# Redesigning a minibinder for Campylobacter DmsD

The target is the dimethyl sulfoxide reductase chaperone DmsD from Campylobacter.

Target sequence: MNREDIKIYMLCRYYIYKAFYIVFSAPLSVKSAKELLDEKIKQSFLISERIYNMSELYKFLSKLLSQVSDEFLSRLSSEYTAMLIGPQRLPAPPWESVYESEEKILFGNSTLIVRNKYAKYGLLPTKHPHEADDHIAFELNFMLYLAGIINQDERSYKDAINDSLEFLDEHLLTWVGKFSSDLEYQNGLYIKKVSYFLTTFLKYDKKFLELAKDGR

Starting binder sequence: SRSPRELIDELKELLAEGLKDAGKIIDAFSQLSDQLDDIEDLDIKDEIVSVLMDFMYEAGFDTGPKKLITKKQYKEAIDDFVKAYKEQNA

The predicted pose of the binder on its target:
Amino acid sequence: MNREDIKIYMLCRYYIYKAFYIVFSAPLSVKSAKELLDEKIKQSFLISERIYNMSELYKFLSKLLSQVSDEFLSRLSSEYTAMLIGPQRLPAPPWESVYESEEKILFGNSTLIVRNKYAKYGLLPTKHPHEADDHIAFELNFMLYLAGIINQDERSYKDAINDSLEFLDEHLLTWVGKFSSDLEYQNGLYIKKVSYFLTTFLKYDKKFLELAKDGR
Amino acid sequence: SRSPRELIDELKELLAEGLKDAGKIIDAFSQLSDQLDDIEDLDIKDEIVSVLMDFMYEAGFDTGPKKLITKKQYKEAIDDFVKAYKEQNA
């Protein structure tokens, strides 16, 4: 991996995180489907293909969303609700604390830890306390925010890379694999596939951030 | 003027009453917005976000996606709620 490939990746990863954040932050709407089809997101997945194989996910999403009608969009939104909100038992609860112990309980130690990490950057979760702070959407939004800092603020670049690596190691990579694995048993239109590629992406992001840290 | 704790406690009571006094709700949120830059206590900030989201939900406003927001965005959200709520109750 050369220095130019690292620079290209650092620009693209922002939009890749944005895509994953959009998928997990709320049920899909006409507005969020349009956001996913944005040209910068598309190009980021296509360019990243030469570095690692993420364009297959975007081709899948693009095909899925190109057929969207109000009725089909309602089906995508219903899948989100059934798999990630409830009210029925969730097949893969989307909170880190559920995966900390075999008891699978909310509001564990990770909830407080991530809240403090968000607060370091002056960030507050919008659904607190009705949504636990360690929900996958908040954790992805934090990585997205840090990716923005890395690309736009030279003074904070090194600290934001270190915090991104720490967050991957201490949080996202400890549980997203299990989350994705639990979704494997579900029938669905998109969430299973998106979660599989999310797991793959997070592993590559760690490797590239380590290279970026060492090369700067 | 009233402290952030007093304003939050009043807003929680107004929420429990079912949003019956729009004038008091508007006044309390407006005072919180005016004081927001001086608030450093994380627990107080979290409670302000929580009570805002509860009022938005009960008033029938879109609470939006799960998102991490800055203090500036949070102040804007309070001010936007107050404006929209005034229009709803005009």

Every structure and outcome here is a computed prediction, and nothing rests on a binding measurement.

## Round 1: K66E

What happens if K66E reverses a charge in the binder's loop between helices 3 and 4?

Prediction: The change is expected to hurt. K66 lies against the target's E131, H135, A137 and F138, hydrogen-bonds to Y80, and bonds through its backbone to Y21 and S25. Glutamate keeps only the Y21 bond and the F138 contact, plausibly because it is shorter and is repelled by E131. The starting design remains the running best.

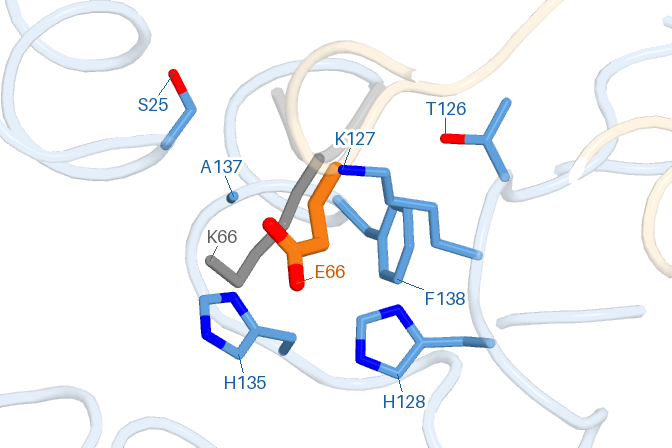
K66E is shown with the old side chain in gray, the new one in orange, and target residues including S25, H135, A137 and F138 in blue. Dashes in these pictures mark polar contacts in a single prediction; some don't hold up in repeat predictions, and the text doesn't count them.

## Round 2: L68D

Further along that loop, what does L68D do by exchanging leucine for aspartate?

Prediction: It scores far below the running best and is dropped. L68 nestles among the target's Y118, L123, P125, F138, N141 and F142, with its backbone bonded to N141. With aspartate, the binder cannot be placed reliably. The likely reason is the cost of burying a charge in a largely hydrophobic pocket.

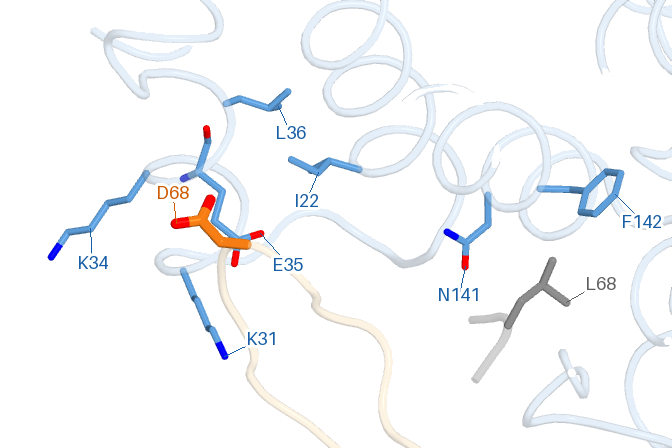
L68D is overlaid on the earlier design's pose, with target residues including I22, L36, N141 and F142.

## Round 3: L36I

How much can L36I matter, when it only moves a side-chain branch in the binder's helix 2?

Prediction: The predicted effect is negative, so leucine stays. Neither residue has a lasting contact with the target, yet binder L42 loses its contact with target R115, and binder S50 its hydrogen bond to the backbone of target H128. Isoleucine may shift the binder's internal packing, though the contacts do not establish a cause.

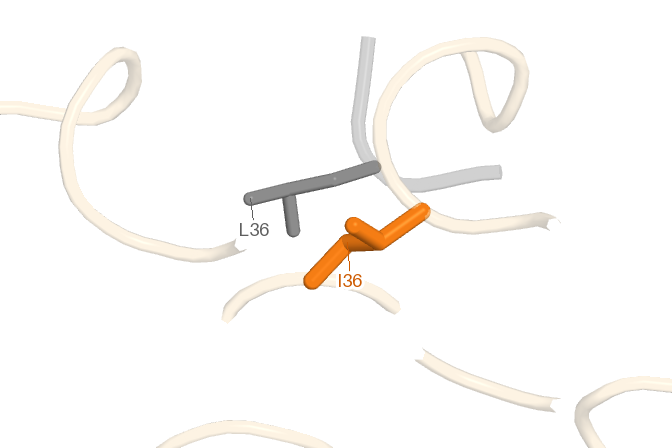
L36I is shown with no target residue near enough to draw.

## Round 4: K45R

In the binder's helix 3, what comes of trading one positive side chain for another with K45R?

Prediction: The change is predicted to be neutral and is not kept. K45 rests against the target's L124, whereas arginine only grazes it, and binder L42 loses its contact with target R115. A different charged tip presumably offers a nonpolar leucine nothing new.

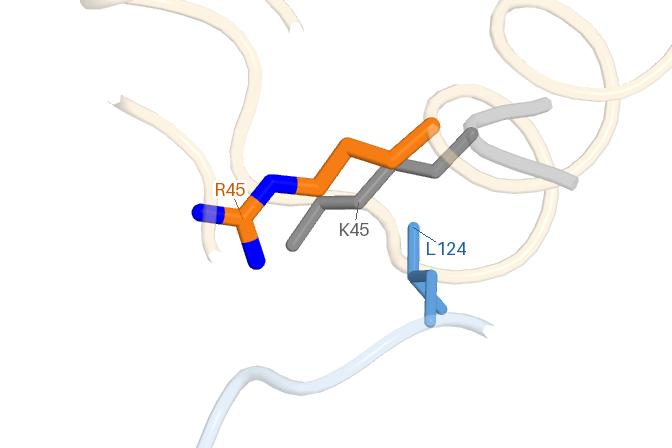
K45R appears beside the target's L124.

## Round 5: P65M

Suppose P65M puts a flexible methionine in place of proline in the binder's loop: which way does the design move?

Prediction: It scores below the running best, and proline is retained. P65 touches the target's S25 and bonds through its backbone to T126. Methionine gives up both to lean on target Y21. Binder L42 also leaves target R115 and A119, and binder D43 loses its salt bridge to R115. Proline's ring may hold the loop in a shape that seats the wider interface.

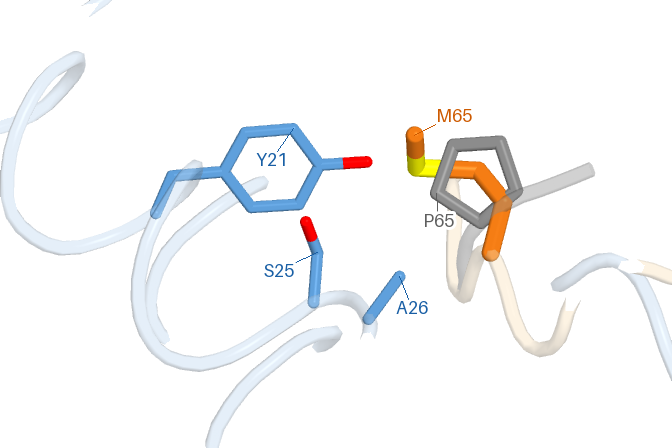
P65M is drawn with the target's Y21, S25 and A26.

## Round 6: K45L

Back in helix 3, what if K45L removes the charge altogether?

Prediction: This is predicted to be beneficial, and the variant becomes the running best. Like lysine, leucine sits against the target's L124, but it is wholly nonpolar. That probably suits L124 better than either lysine or arginine does. The gain comes even though binder S50 loses its bond to the backbone of target H128.

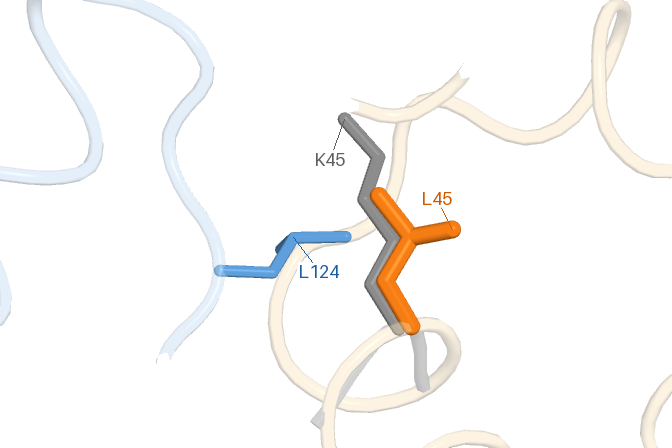
K45L is shown next to the target's L124.

## Round 7: A77M

What does a longer side chain in the binder's helix 4, A77M, bring?

Prediction: The design scores about level with the running best, which keeps alanine. A77 makes no persistent target contact, and methionine merely brushes the target's T126, apparently too lightly to count.

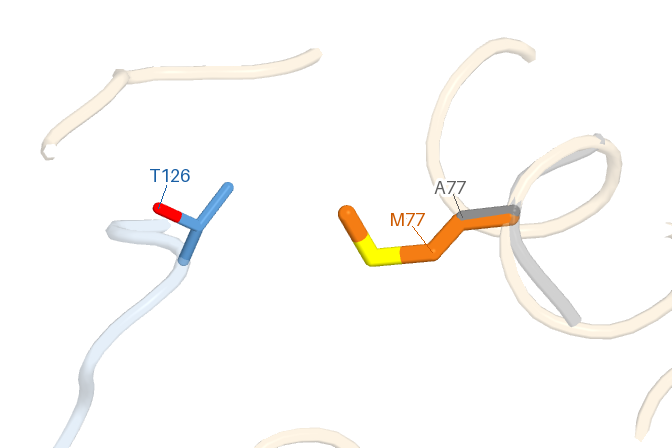
A77M appears with the target's T126.

## Round 8: K12R/L19V/A90Q

How does the binder respond to K12R/L19V/A90Q, which alters helix 1, a loop and the chain's end?

Prediction: The set is predicted to be harmless but no help, and is left behind. None of these positions engages the target steadily before or after, which fits the unchanged outcome.

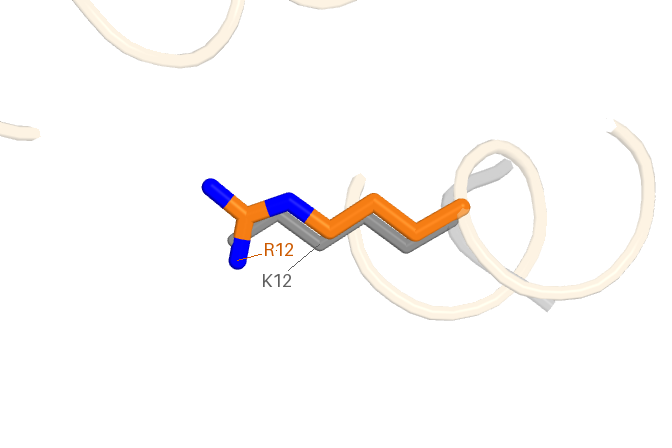
K12R is shown without target residues, as none lies close by.

## Round 9: D46E/S50D/P65G

What follows when D46E/S50D/P65G lengthens one acid in helix 3, adds another and puts glycine in the loop?

Prediction: The combination is predicted to be deleterious and is discarded. Binder E46 keeps the salt bridge to target R115 and adds one to K127, but approaches the negative D133. Binder D50 presses on target H130, which serine only skimmed. G65 retains the backbone bond to target T126 and loses proline's contact with S25.

Nearby, binder M53, D54 and Y57 take up contacts with target H128, while D54 releases H130 and binder T63 and G64 release K127. Charge repulsion or a looser loop could contribute, but this round cannot separate the changes.

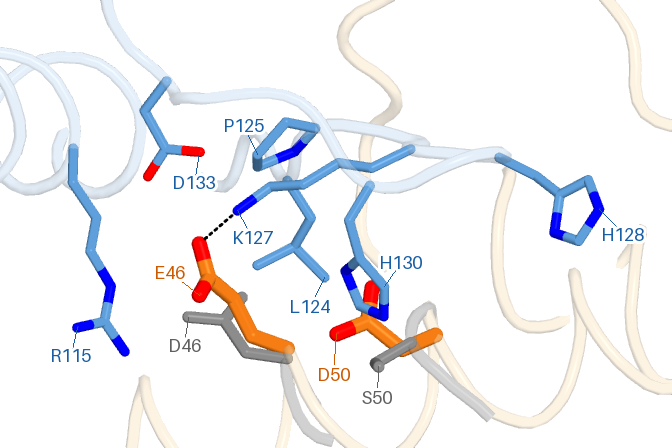
D46E/S50D is drawn among target residues including R115, K127, H128, H130 and D133.

## Round 10: D54M/K66I/L68S

What should we expect from D54M/K66I/L68S, which makes two charged positions nonpolar and a nonpolar one polar?

Prediction: The predicted effect is strongly negative, and the running best stands. Beforehand, D54 in helix 3 hydrogen-bonds to target H130, the loop's K66 reaches target Y80 and E131, and L68 fills the hydrophobic pocket. Afterwards, no dependable bound arrangement emerges. Stripping that pocket of leucine is a reasonable suspect, given L68D, although the other changes may share the blame.

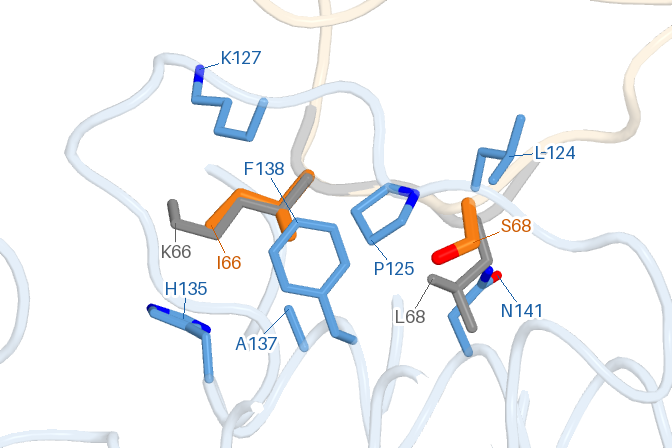
K66I/L68S is shown with target residues including P125, H135, F138 and N141.

## Round 11: S50D

Taken alone, how does S50D in helix 3 fare?

Prediction: It is predicted to be harmful, so serine stays. Light contact with the target's H128, P129 and H130 gives way to firmer contact with H130. Binder D54 switches its hydrogen bond from H130 to H128, which binder M53 now touches too. Binder D46 leaves H128 and gains a salt bridge to target K127, while binder T63 loses its K127 bond. Aspartate may sit poorly between the acidic D46 and D54, and could account for some of round 9's decline.

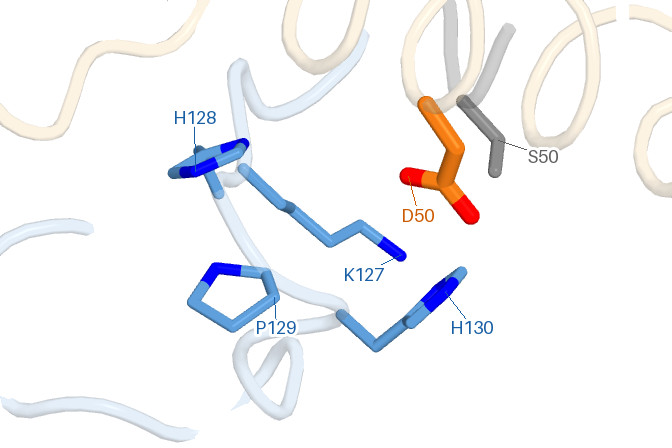
S50D appears alongside the target's K127, H128, P129 and H130.

## Round 12: R5Q

Does it matter if R5Q takes a positive charge off the binder's helix 1?

Prediction: No appreciable effect is expected, and the running best is unchanged. Neither arginine nor glutamine holds a contact with the target here.

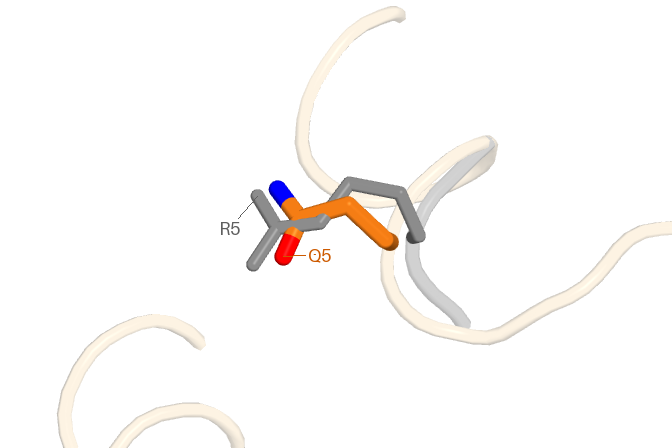
R5Q is pictured with no target residue in drawing range.

## Round 13: L42I/D46E/K67S

Where does L42I/D46E/K67S, spanning helix 3 and the following loop, leave the design?

Prediction: It scores roughly even with the running best and is not adopted. Binder I42 keeps leucine's contact with target A119 but not R115. E46 preserves the salt bridge to target R115 while nearing the like charge of D133. S67 keeps the backbone bonds to target T126 and adds a hydrogen bond to Y21. Position 67 seems to work mainly through its backbone, though gains and losses may also cancel.

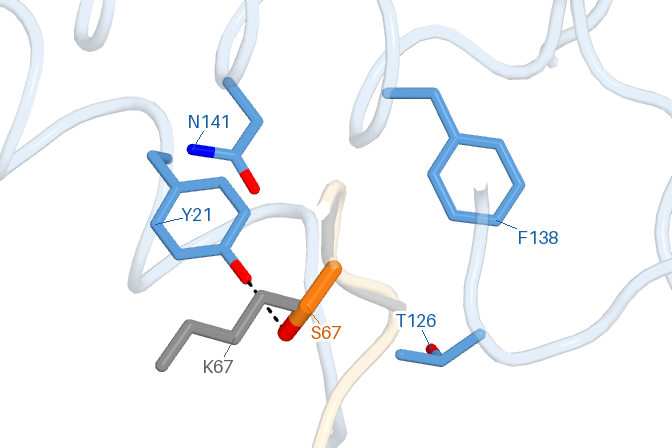
K67S is drawn with the target's Y21, T126, F138 and N141.

## Round 14: D9N

And if D9N removes a negative charge from helix 1?

Prediction: The change is predicted to be neutral, and aspartate remains. Neither the acid nor the amide makes a sustained target contact, so the interface probably has little to gain or lose.

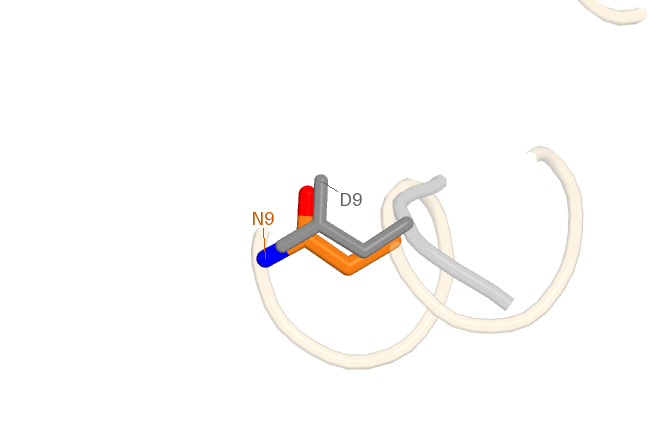
D9N is shown, with the target too distant to include.

## Round 15: R5Q/Y74L/A77M

What happens when R5Q/Y74L/A77M joins two familiar changes to a smaller side chain in helix 4?

Prediction: The design scores far above the running best and replaces it. Binder Y74 lay against target L124, which L74 scarcely reaches, and positions 5 and 77 have no stable target contact before or after. Binder I69 now settles against L124, and D54 moves its hydrogen bond from target H130 to H128. Binder D46 loses contact with H128, and T63 its bond to target K127.

R5Q and A77M were each neutral alone, which points to Y74L or to cooperation among the changes. Removing the tyrosine ring may let the binder repack around L124, but Y74L is never tested alone, and the contacts do not clearly explain so large a gain.

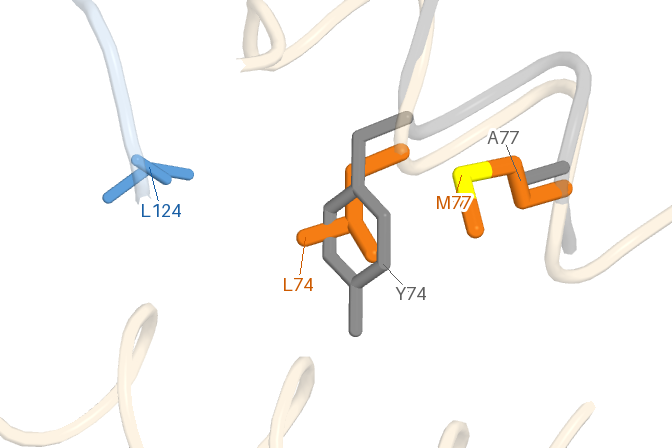
Y74L/A77M appears with the target's L124.

## Round 16: K66Y/K67T/L68F

How does the binder's loop take K66Y/K67T/L68F, which places aromatic rings on either side of a threonine?

Prediction: The set is expected to hurt and is not carried forward. Y66 covers much the same target surface as lysine and hydrogen-bonds to E131, but loses the backbone bond to S25. T67 preserves the backbone bonds to target T126. F68 occupies leucine's pocket without the backbone bond to target N141.

Elsewhere, binder D43 loses its salt bridge to target R115, and P65 its contact with S25. Binder D46 regains target H128, G64 bonds to K127, and D54 returns from H128 to H130. The rings may push the loop's backbone out of position, though no single change is isolated.

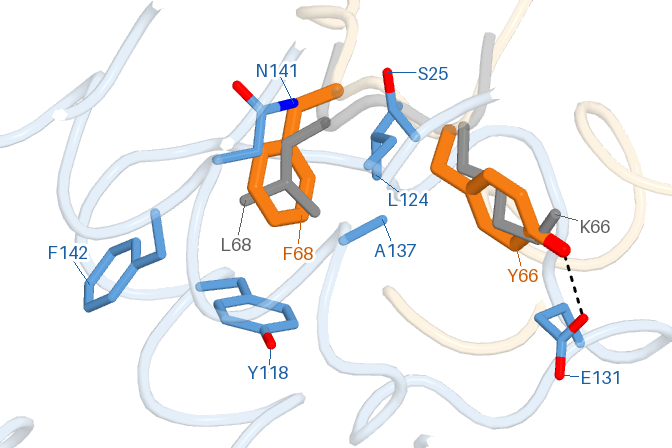
K66Y/L68F is shown among target residues including S25, Y118, E131, N141 and F142.

## The final design

The best design overall comes from round 15. It carries R5Q/K45L/Y74L/A77M, scores far above the start, and has a confidently predicted interface.

Final binder sequence: SRSPQELIDELKELLAEGLKDAGKIIDAFSQLSDQLDDIEDLDILDEIVSVLMDFMYEAGFDTGPKKLITKKQLKEMIDDFVKAYKEQNA

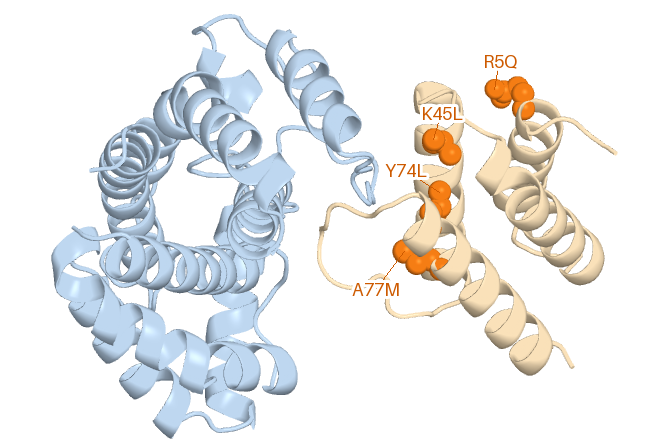
The whole final complex shows the target in pale blue, the binder in pale orange, and the R5Q/K45L/Y74L/A77M side chains as orange spheres.

## What does DmsD want from a binder?

The predictions favor an interface built on the binder's loop from 65 to 69. Leucine at 68 suits the pocket around target Y118, F138 and F142, lysine at 66 suits the surface by E131, and proline at 65 rests on S25. Positions 67 and 69 pair their backbones with target T126 and L124, and the side chain at 67 appears less constrained.

Around target L124, the predictions favor nonpolar side chains, supplied by binder L45, V49 and I69, with L74 and M77 beneficial as a set with Q5. Helix 3 completes the interface: L42 meets target A119, the acidic D43 and D46 pair with R115, D46 also reaches K127, and M53, D54 and Y57 gather at H128.

Above all, the predictions argue against a charged or small polar residue at binder position 68. They also disfavor glutamate at 66, methionine at 65, aspartate at 50, isoleucine at 36, and the aromatic loop of K66Y/K67T/L68F.